# Designing a minibinder against a tryptophan synthase beta chain-like protein

The target is a tryptophan synthase beta chain-like protein from Gammaproteobacteria.

Target sequence: MRLIDNMVLEELFVQARSADRKRTHLLLHASHQEKVQRLLIAMVEGSYVEAHFHELPHQWEMFIVLQGEVQVCLHDEAGKVRQEQHFGPAHEAMIVELAPGDIHSVTCISERALLLEVKEGPFDPSFAKAFIQ

Starting binder: MSARERYKRNLLRYPLSVLEEYARDFGLYEVFAAKAGDIAKGVDALKAAMTDEQADEMMALAHDF

This is the structural model for those sequences.
């Protein structure tokens, strides 16, 4: 049994506040080769995830917003926002799934947000993100 | 070609804003910004200045979202 307690979570938020990206994550799996990749993400105010997509057909993602609130946007290939949704415990939805190729951006819209991300492995850093221009 | 080398090549496809975030997080912003007028030269400077440990950590930072 592995406990991920509030002390671990507060340390992640301390790290997020000091990072230029205003976020950090904790990998819950042991290697990039695991079939189920799982990570906790701590975001604070000012964190923005640039619009991107995932090129490989297995790269579906699920985000669960455990605390706070984030905005997820879907973009077209020209970068235009085509859909916008807020997620969190105070909203009607706190869970979002993205298909591979969905061009998405994420913004922390509360003082802080905690997410659990689940995705299919293996993870290859050279296919982590692809960007429109 | 190693995963590290492939990742470093892929940095040329990254937007300027993302490259600047990474450079700041690893204390390499001044090296990158000295070449800011040419993203390819900025990326080359970044790749030349980062240690193997920084490259591995930068690869791990790409894991979220």
């Amino acid at each position: 049994m592995r406990l991920i307690d509030n002390m671990v979570l507060e340390e992640l938020f301390v790290q997020a506040r000091s990072a230029d990206r205003k976020r950090t994550h904790l990998l819950l799996h042991a290697s990039h080769q695991e079939k189920v990749q799982r990570l906790l993400i701590a975001m604070v105010e000012g964190s923005y995830v640039e619009a991107h997509f995932h090129e490989l057909p297995h790269q579906w993602e699920m985000f669960i917003v455990l605390q706070g609130e984030v905005q997820v946007c879907l973009h077209d290939e020209a970068g235009k926002v085509r859909q916008e949704q807020h997620f969190g415990p105070a909203h009607e939805a706190m869970i979002v799934e993205l298909a591979p190729g969905d061009i998405h951006s994420v913004t922390c819209i509360s003082e802080r947000a905690l997410l659990l991300e689940v995705k299919e492995g293996p993870f290859d850093p050279s296919f982590a993100k692809a960007f429109i221009q | 070609m190693s995963a590290r080398e492939r990742y470093k090549r892929n940095l040329l496809r990254y937007p300027l804003s993302v490259l600047e975030e990474y450079a700041r997080d690893f204390g390499l912003y001044e090296v990158f910004a000295a070449k800011a007028g040419d993203i390819a030269k900025g990326v080359d400077a970044l790749k030349a200045a980062m240690t193997d440990e920084q490259a591995d950590e930068m690869m791990a930072l790409a894991h979220d979202f």

None of these binders has been made or assayed; all structures and binding effects are predictions.

## 1. F65R

The F65R variant is predicted to bind the target worse than the starting sequence, which remains the working design. The binder's terminal Phe65 sits among target Ile41, Met43, Val49, Phe63, Val106 and Leu115. With arginine, the binder cannot be placed reliably, plausibly because burying a charge in this hydrophobic pocket is costly.

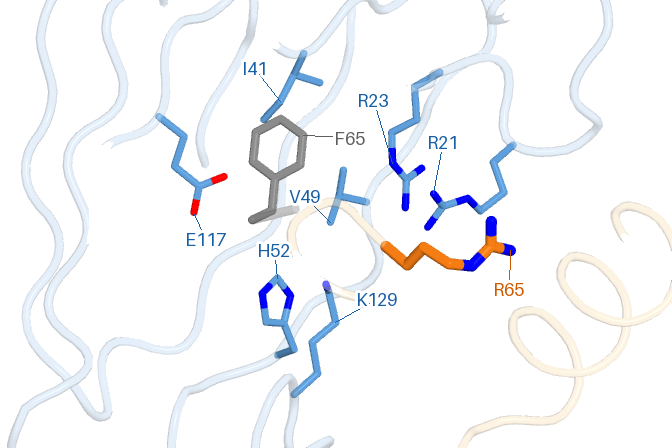
F65R overlaid on the earlier pose, with the old side chain gray, the new one orange, and target residues including Ile41 and Val49 blue. These views use one predicted model apiece and draw its polar contacts as dashes; the text goes by what most predictions agree on, which may be fewer bonds.

## 2. R13K

Introduced into the binder, R13K gives a predicted affinity that is conserved. Arg13, in binder helix 1, forms a salt bridge with target Glu55, whereas Lys13 hydrogen-bonds through its backbone to target Gln133. Another long, positive side chain seems acceptable, but the working design keeps arginine.

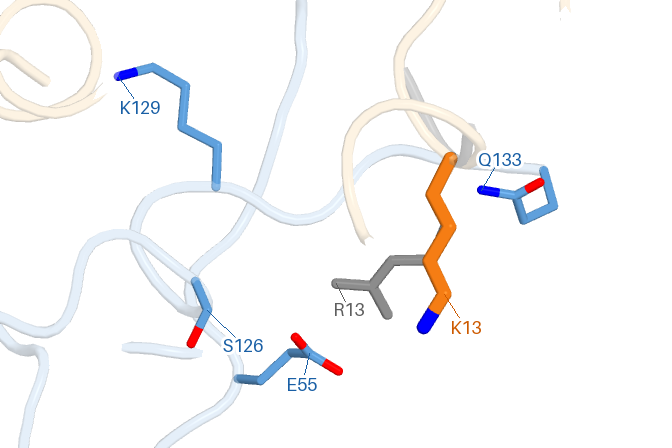
R13K beside target Glu55 and Gln133.

## 3. R13K/D64F

Once R13K/D64F is introduced, the design is predicted to become a weaker binder. Binder Asp64, in the terminal loop, forms salt bridges with target Arg21, Arg23 and Lys129, which phenylalanine cannot do. The variant's placement is uncertain, but since R13K alone is tolerated, losing the acid is the likely cause.

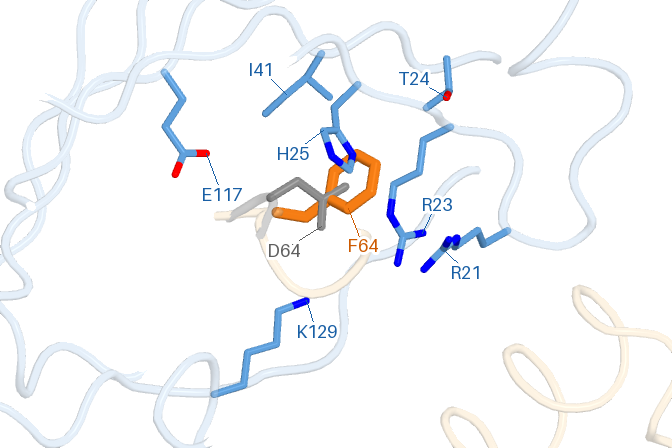
D64F among target Arg21, Arg23 and Lys129.

## 4. P15A

P15A is expected to weaken binding greatly. Binder Pro15, in the loop after helix 1, rests against target Phe131, and the alanine variant yields no dependable complex. Proline may both supply a nonpolar surface and hold the loop in shape.

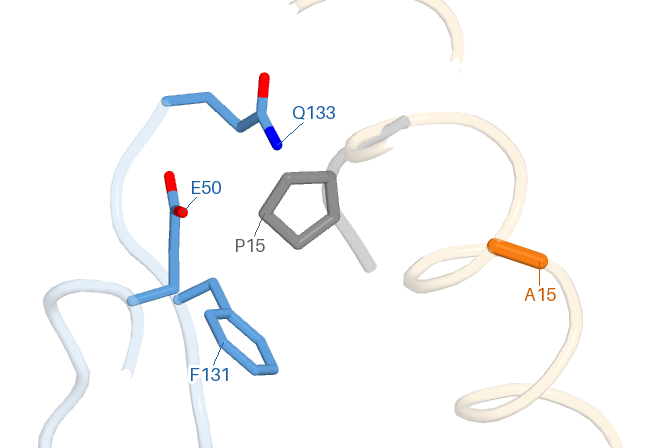
P15A overlaid on the earlier pose, near target Phe131.

## 5. F65Y

The F65Y variant is predicted to bind about as well as the working design and is not adopted. Binder Tyr65 keeps the same pocket contacts and the hydrogen bonds from its backbone to target His52, His54, His104 and Glu117. The pocket apparently accommodates an added hydroxyl on the ring.

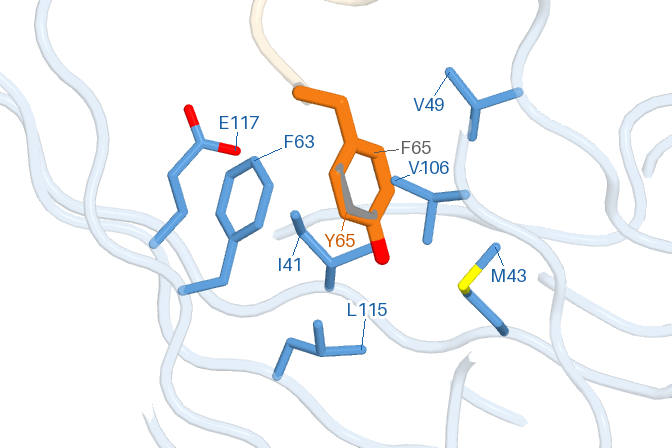
F65Y among target Ile41, Met43, Phe63 and Leu115.

## 6. H63R

H63R gives a computed affinity that is compromised. His63, in binder helix 5, lies against target Leu27, Leu39 and Phe123 and hydrogen-bonds to Gln37. No trustworthy arrangement emerges with arginine, which may be too long or too strongly charged for this partly nonpolar site.

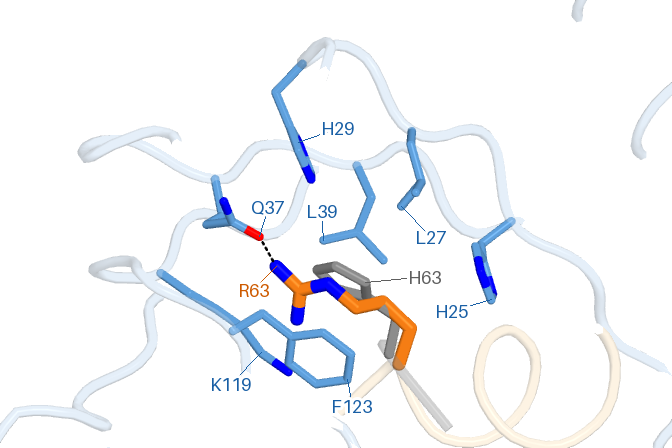
H63R near target Leu27, Gln37 and Phe123.

## 7. E21M

With E21M, the modelled design becomes neither a tighter nor a weaker binder. In binder helix 2, both glutamate and methionine lean on target Arg21, suggesting that the charge matters little here. The working design retains Glu21.

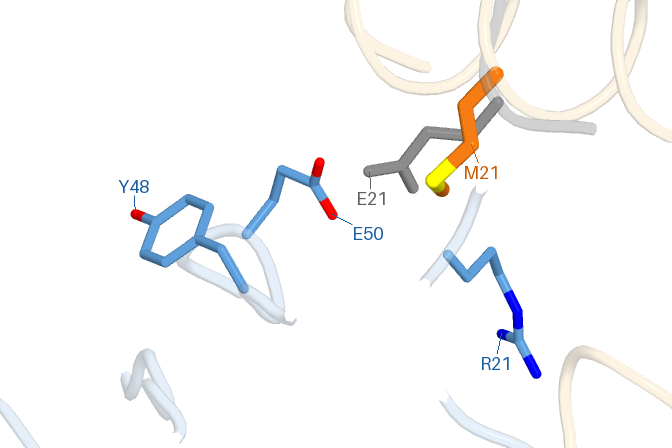
E21M beside target Arg21.

## 8. Y7F/Y22W

Y7F/Y22W is expected to leave binding as is. In binder helix 1, Phe7 meets target Pro125 as tyrosine does. In helix 2, Trp22 only grazes target Arg21, which Tyr22 contacts more fully. The larger ring seems to add nothing, and the pair is set aside.

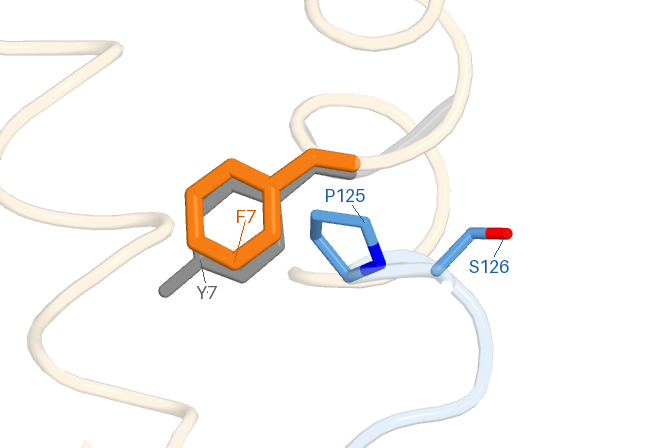
Y7F beside target Pro125 and Ser126.

## 9. R13P/P15K

The R13P/P15K variant is predicted to bind worse. It removes the binder side chains that meet target Glu55 and Phe131, and its bound position is unresolved. Proline may distort helix 1 and lysine may loosen the following loop, but their effects cannot be separated.

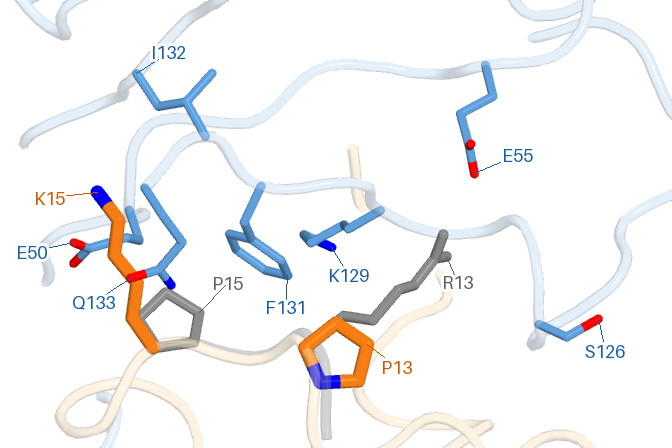
R13P/P15K overlaid on the earlier pose, near target Glu55 and Phe131.

## 10. N10S

Introduced into binder helix 1, N10S gives a predicted affinity that is improved. Asn10 hydrogen-bonds to the backbone of target Ser126, whereas Ser10 nestles against that residue and binder Arg13 takes up a bond to its backbone. Binder His63 gains contacts with target His29 and Lys119, although binder Arg6 loses its salt bridge to target Asp124. The smaller side chain may let the helix settle better. This variant becomes the working design.

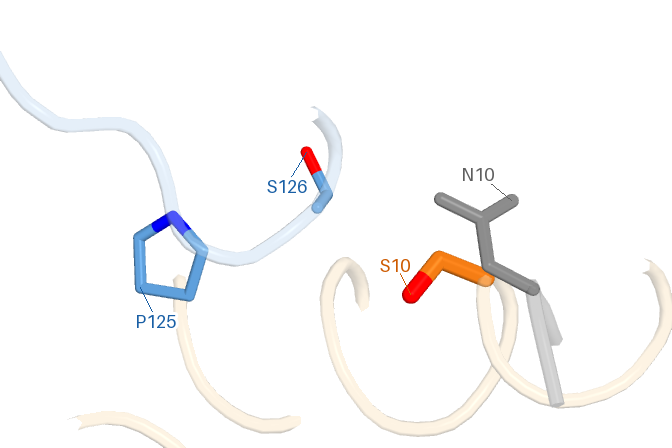
N10S beside target Pro125 and Ser126.

## 11. M59I

Once M59I is introduced, the new working design is predicted to become a weaker binder. Either side chain, in binder helix 5, touches target Pro125, but binder Leu61 and His63 lose hydrogen bonds to target Arg21 and Gln37, respectively. Isoleucine branches close to the backbone and may shift this helix.

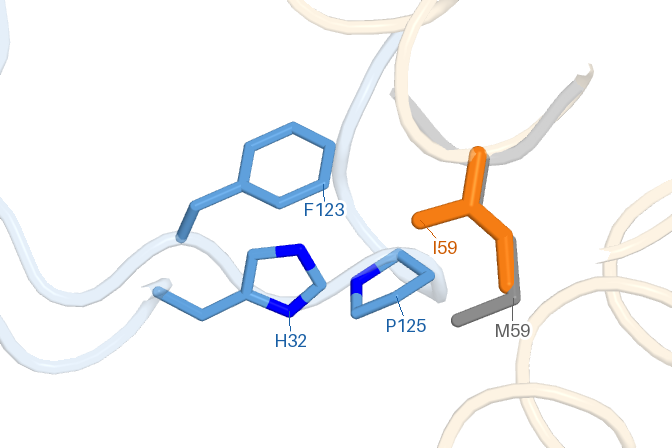
M59I near target His32, Phe123 and Pro125.

## 12. R13I

R13I is expected to weaken binding sharply. Binder Arg13 now engages target Glu55 and Ser126, and without it the model finds no convincing fit. Given the earlier tolerance of lysine, this position seems to need length, positive charge or both.

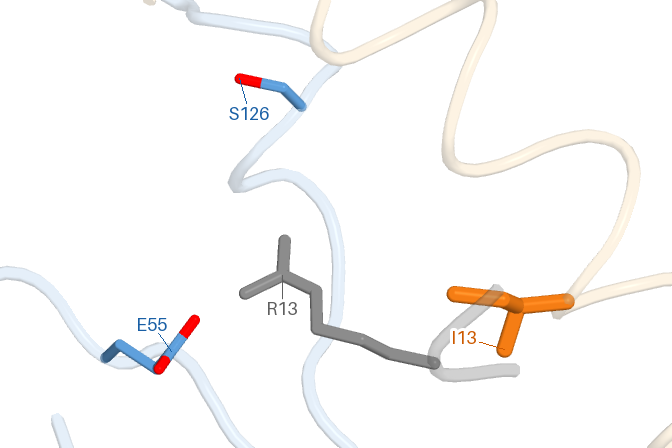
R13I overlaid on the earlier pose, near target Glu55 and Ser126.

## 13. V18N

The V18N variant is predicted to bind less well. Val18, in binder helix 2, contacts target Glu50 and Phe131. Asparagine hydrogen-bonds to Glu50 but gives up Phe131, and binder Asp25 loses its salt bridge to target Arg21. The new hydrogen bond apparently fails to repay these losses.

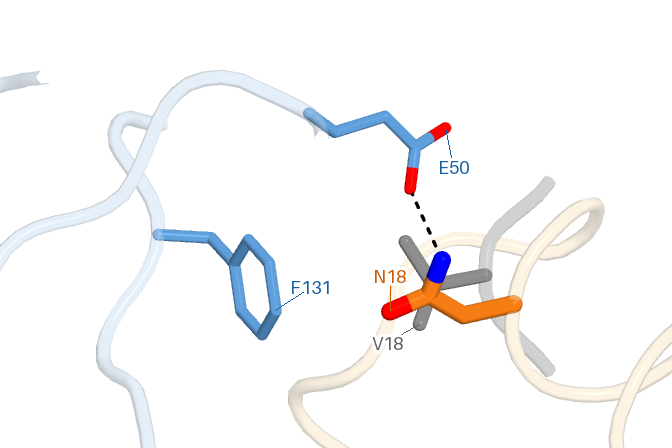
V18N beside target Glu50 and Phe131.

## 14. A62L

A62L gives a modelled affinity that is severely compromised. Leu62, in binder helix 5, keeps alanine's backbone hydrogen bond to target Lys129 and adds contact with Ala128, while binder His63 loses its packing against target Lys119. Crowding is possible, but the contacts do not explain so large a loss.

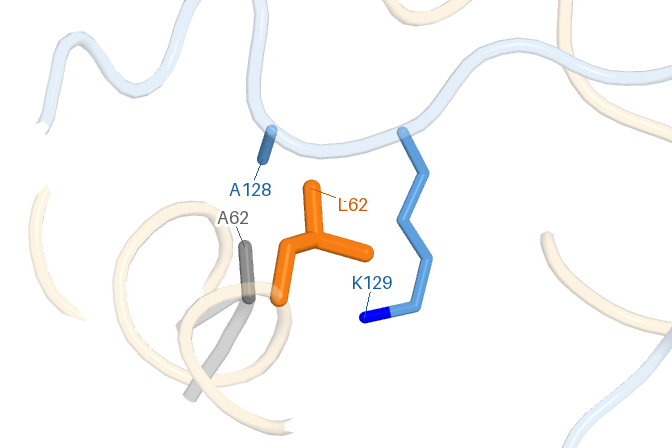
A62L beside target Ala128 and Lys129.

## 15. A60P

With A60P, the design is predicted to become a weaker binder. The backbone of binder residue 60 still hydrogen-bonds to target His25, while binder His63 trades a hydrogen bond with target Lys119 for one with His29. Proline lacks an amide hydrogen and may strain helix 5.

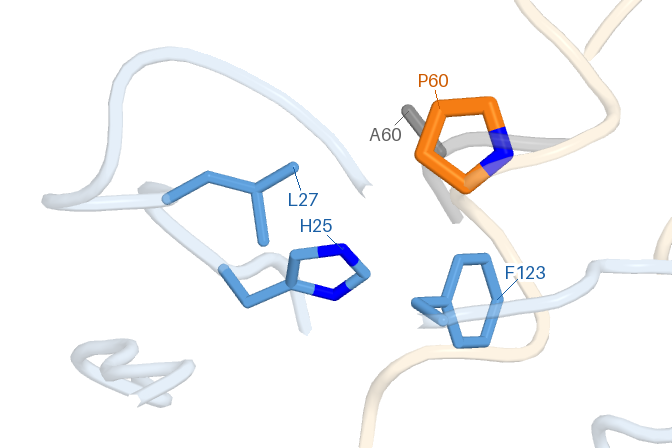
A60P near target His25, Leu27 and Phe123.

## 16. R6A/D25E

R6A/D25E is expected to leave binding about unchanged and is not carried forward. Residue 6, in binder helix 1, only skims the target as either arginine or alanine. In binder helix 2, Glu25 keeps a hydrogen bond to the backbone of target Asp20 and exchanges aspartate's salt bridge with target Arg21 for a bond to its backbone, perhaps an even trade.

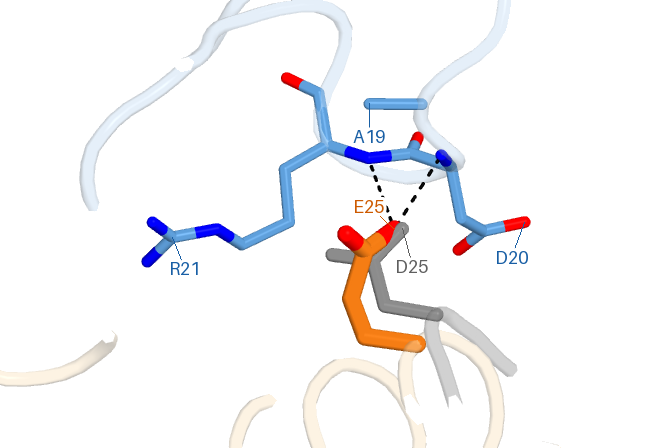
D25E near target Ala19, Asp20 and Arg21.

## 17. R6N/F65L

The R6N/F65L variant is predicted to bind worse. Binder Asn6, like arginine, makes only glancing contact. Binder Leu65 reaches the same hydrophobic residues as phenylalanine but loses its backbone hydrogen bond to target His54. Poorer filling of the pocket is plausible, although neither substitution is tried alone.

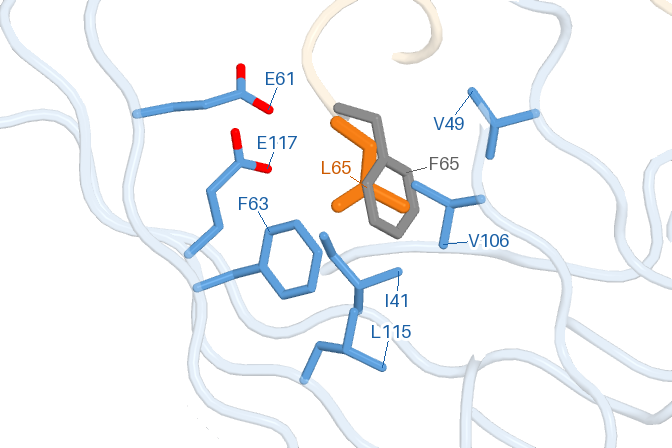
F65L among target Ile41, Val49, Phe63 and Leu115.

## 18. Y7F/H63Q

Introduced together, Y7F/H63Q give a predicted affinity that is improved. Binder Phe7 now just brushes target Pro125, whose backbone gains a hydrogen bond from binder Ser10, and binder Arg6 regains its salt bridge with target Asp124. Binder Gln63 stays against target Leu27 and Phe123 and hydrogen-bonds to His29, giving up Gln37 and Leu39. A flexible, neutral amide may suit this site, but the gain belongs to the pair. Both substitutions enter the working design.

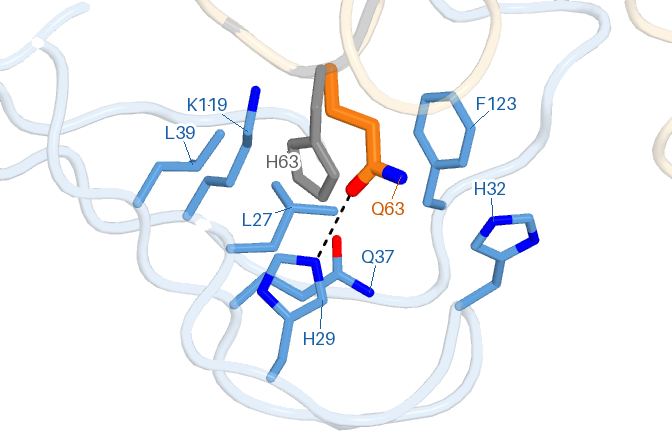
H63Q near target Leu27, His29 and Phe123.

## 19. Y14F

Once Y14F is introduced, the design is predicted to become a weaker binder. Both rings, in the loop after binder helix 1, lie against target Phe131, so the contacts do not explain the hydroxyl's value. The binder keeps Tyr14.

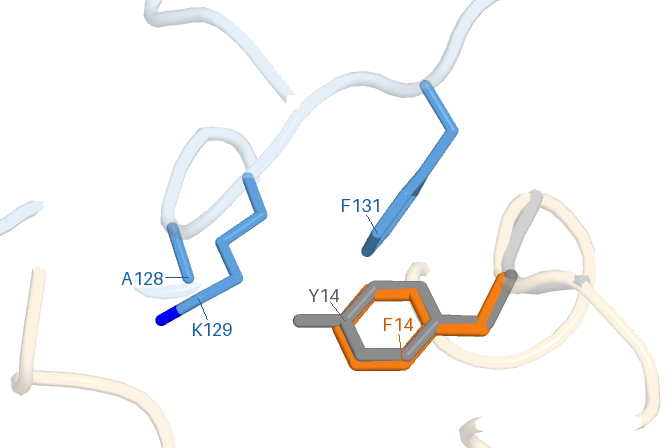
Y14F near target Ala128, Lys129 and Phe131.

## What the target asks of a binder

The best design carries Y7F/N10S/H63Q and is predicted to bind far better than the starting sequence, with a confidently modelled interface.

Final binder: MSARERFKRSLLRYPLSVLEEYARDFGLYEVFAAKAGDIAKGVDALKAAMTDEQADEMMALAQDF

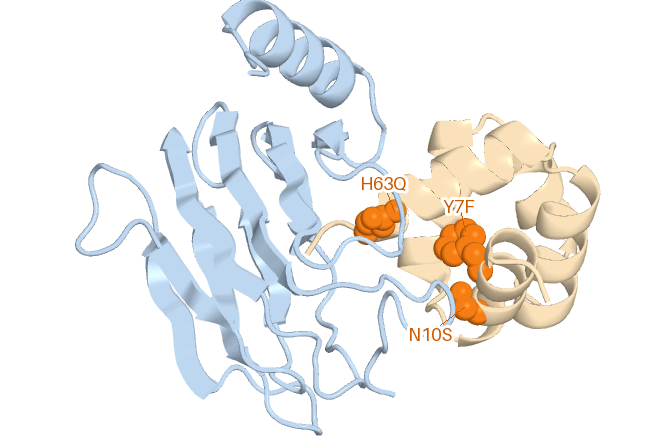
The final complex, with the target pale blue, the binder pale orange and the Y7F/N10S/H63Q side chains as orange spheres.

The predictions favor a binder anchored by its C-terminus, with an aromatic ring at position 65 in the hydrophobic pocket and aspartate at 64 facing target Arg21, Arg23 and Lys129. In the preceding helix they favor Met59, alanines at 60 and 62, and Gln63, at least when paired with Phe7.

At the binder's other contact patch, they favor a small serine at 10, a long positive side chain at 13, and Tyr14, Pro15 and Val18 around target Phe131. Binder positions 6, 21, 22 and 25 appear more forgiving.

The predictions argue against arginine at 63 or 65, extra bulk at 62, isoleucine at 13 or 59, and proline in the contacting helices. They also disfavor removing the Tyr14 hydroxyl, replacing Pro15, or trading the nonpolar surface of Val18 for a polar amide.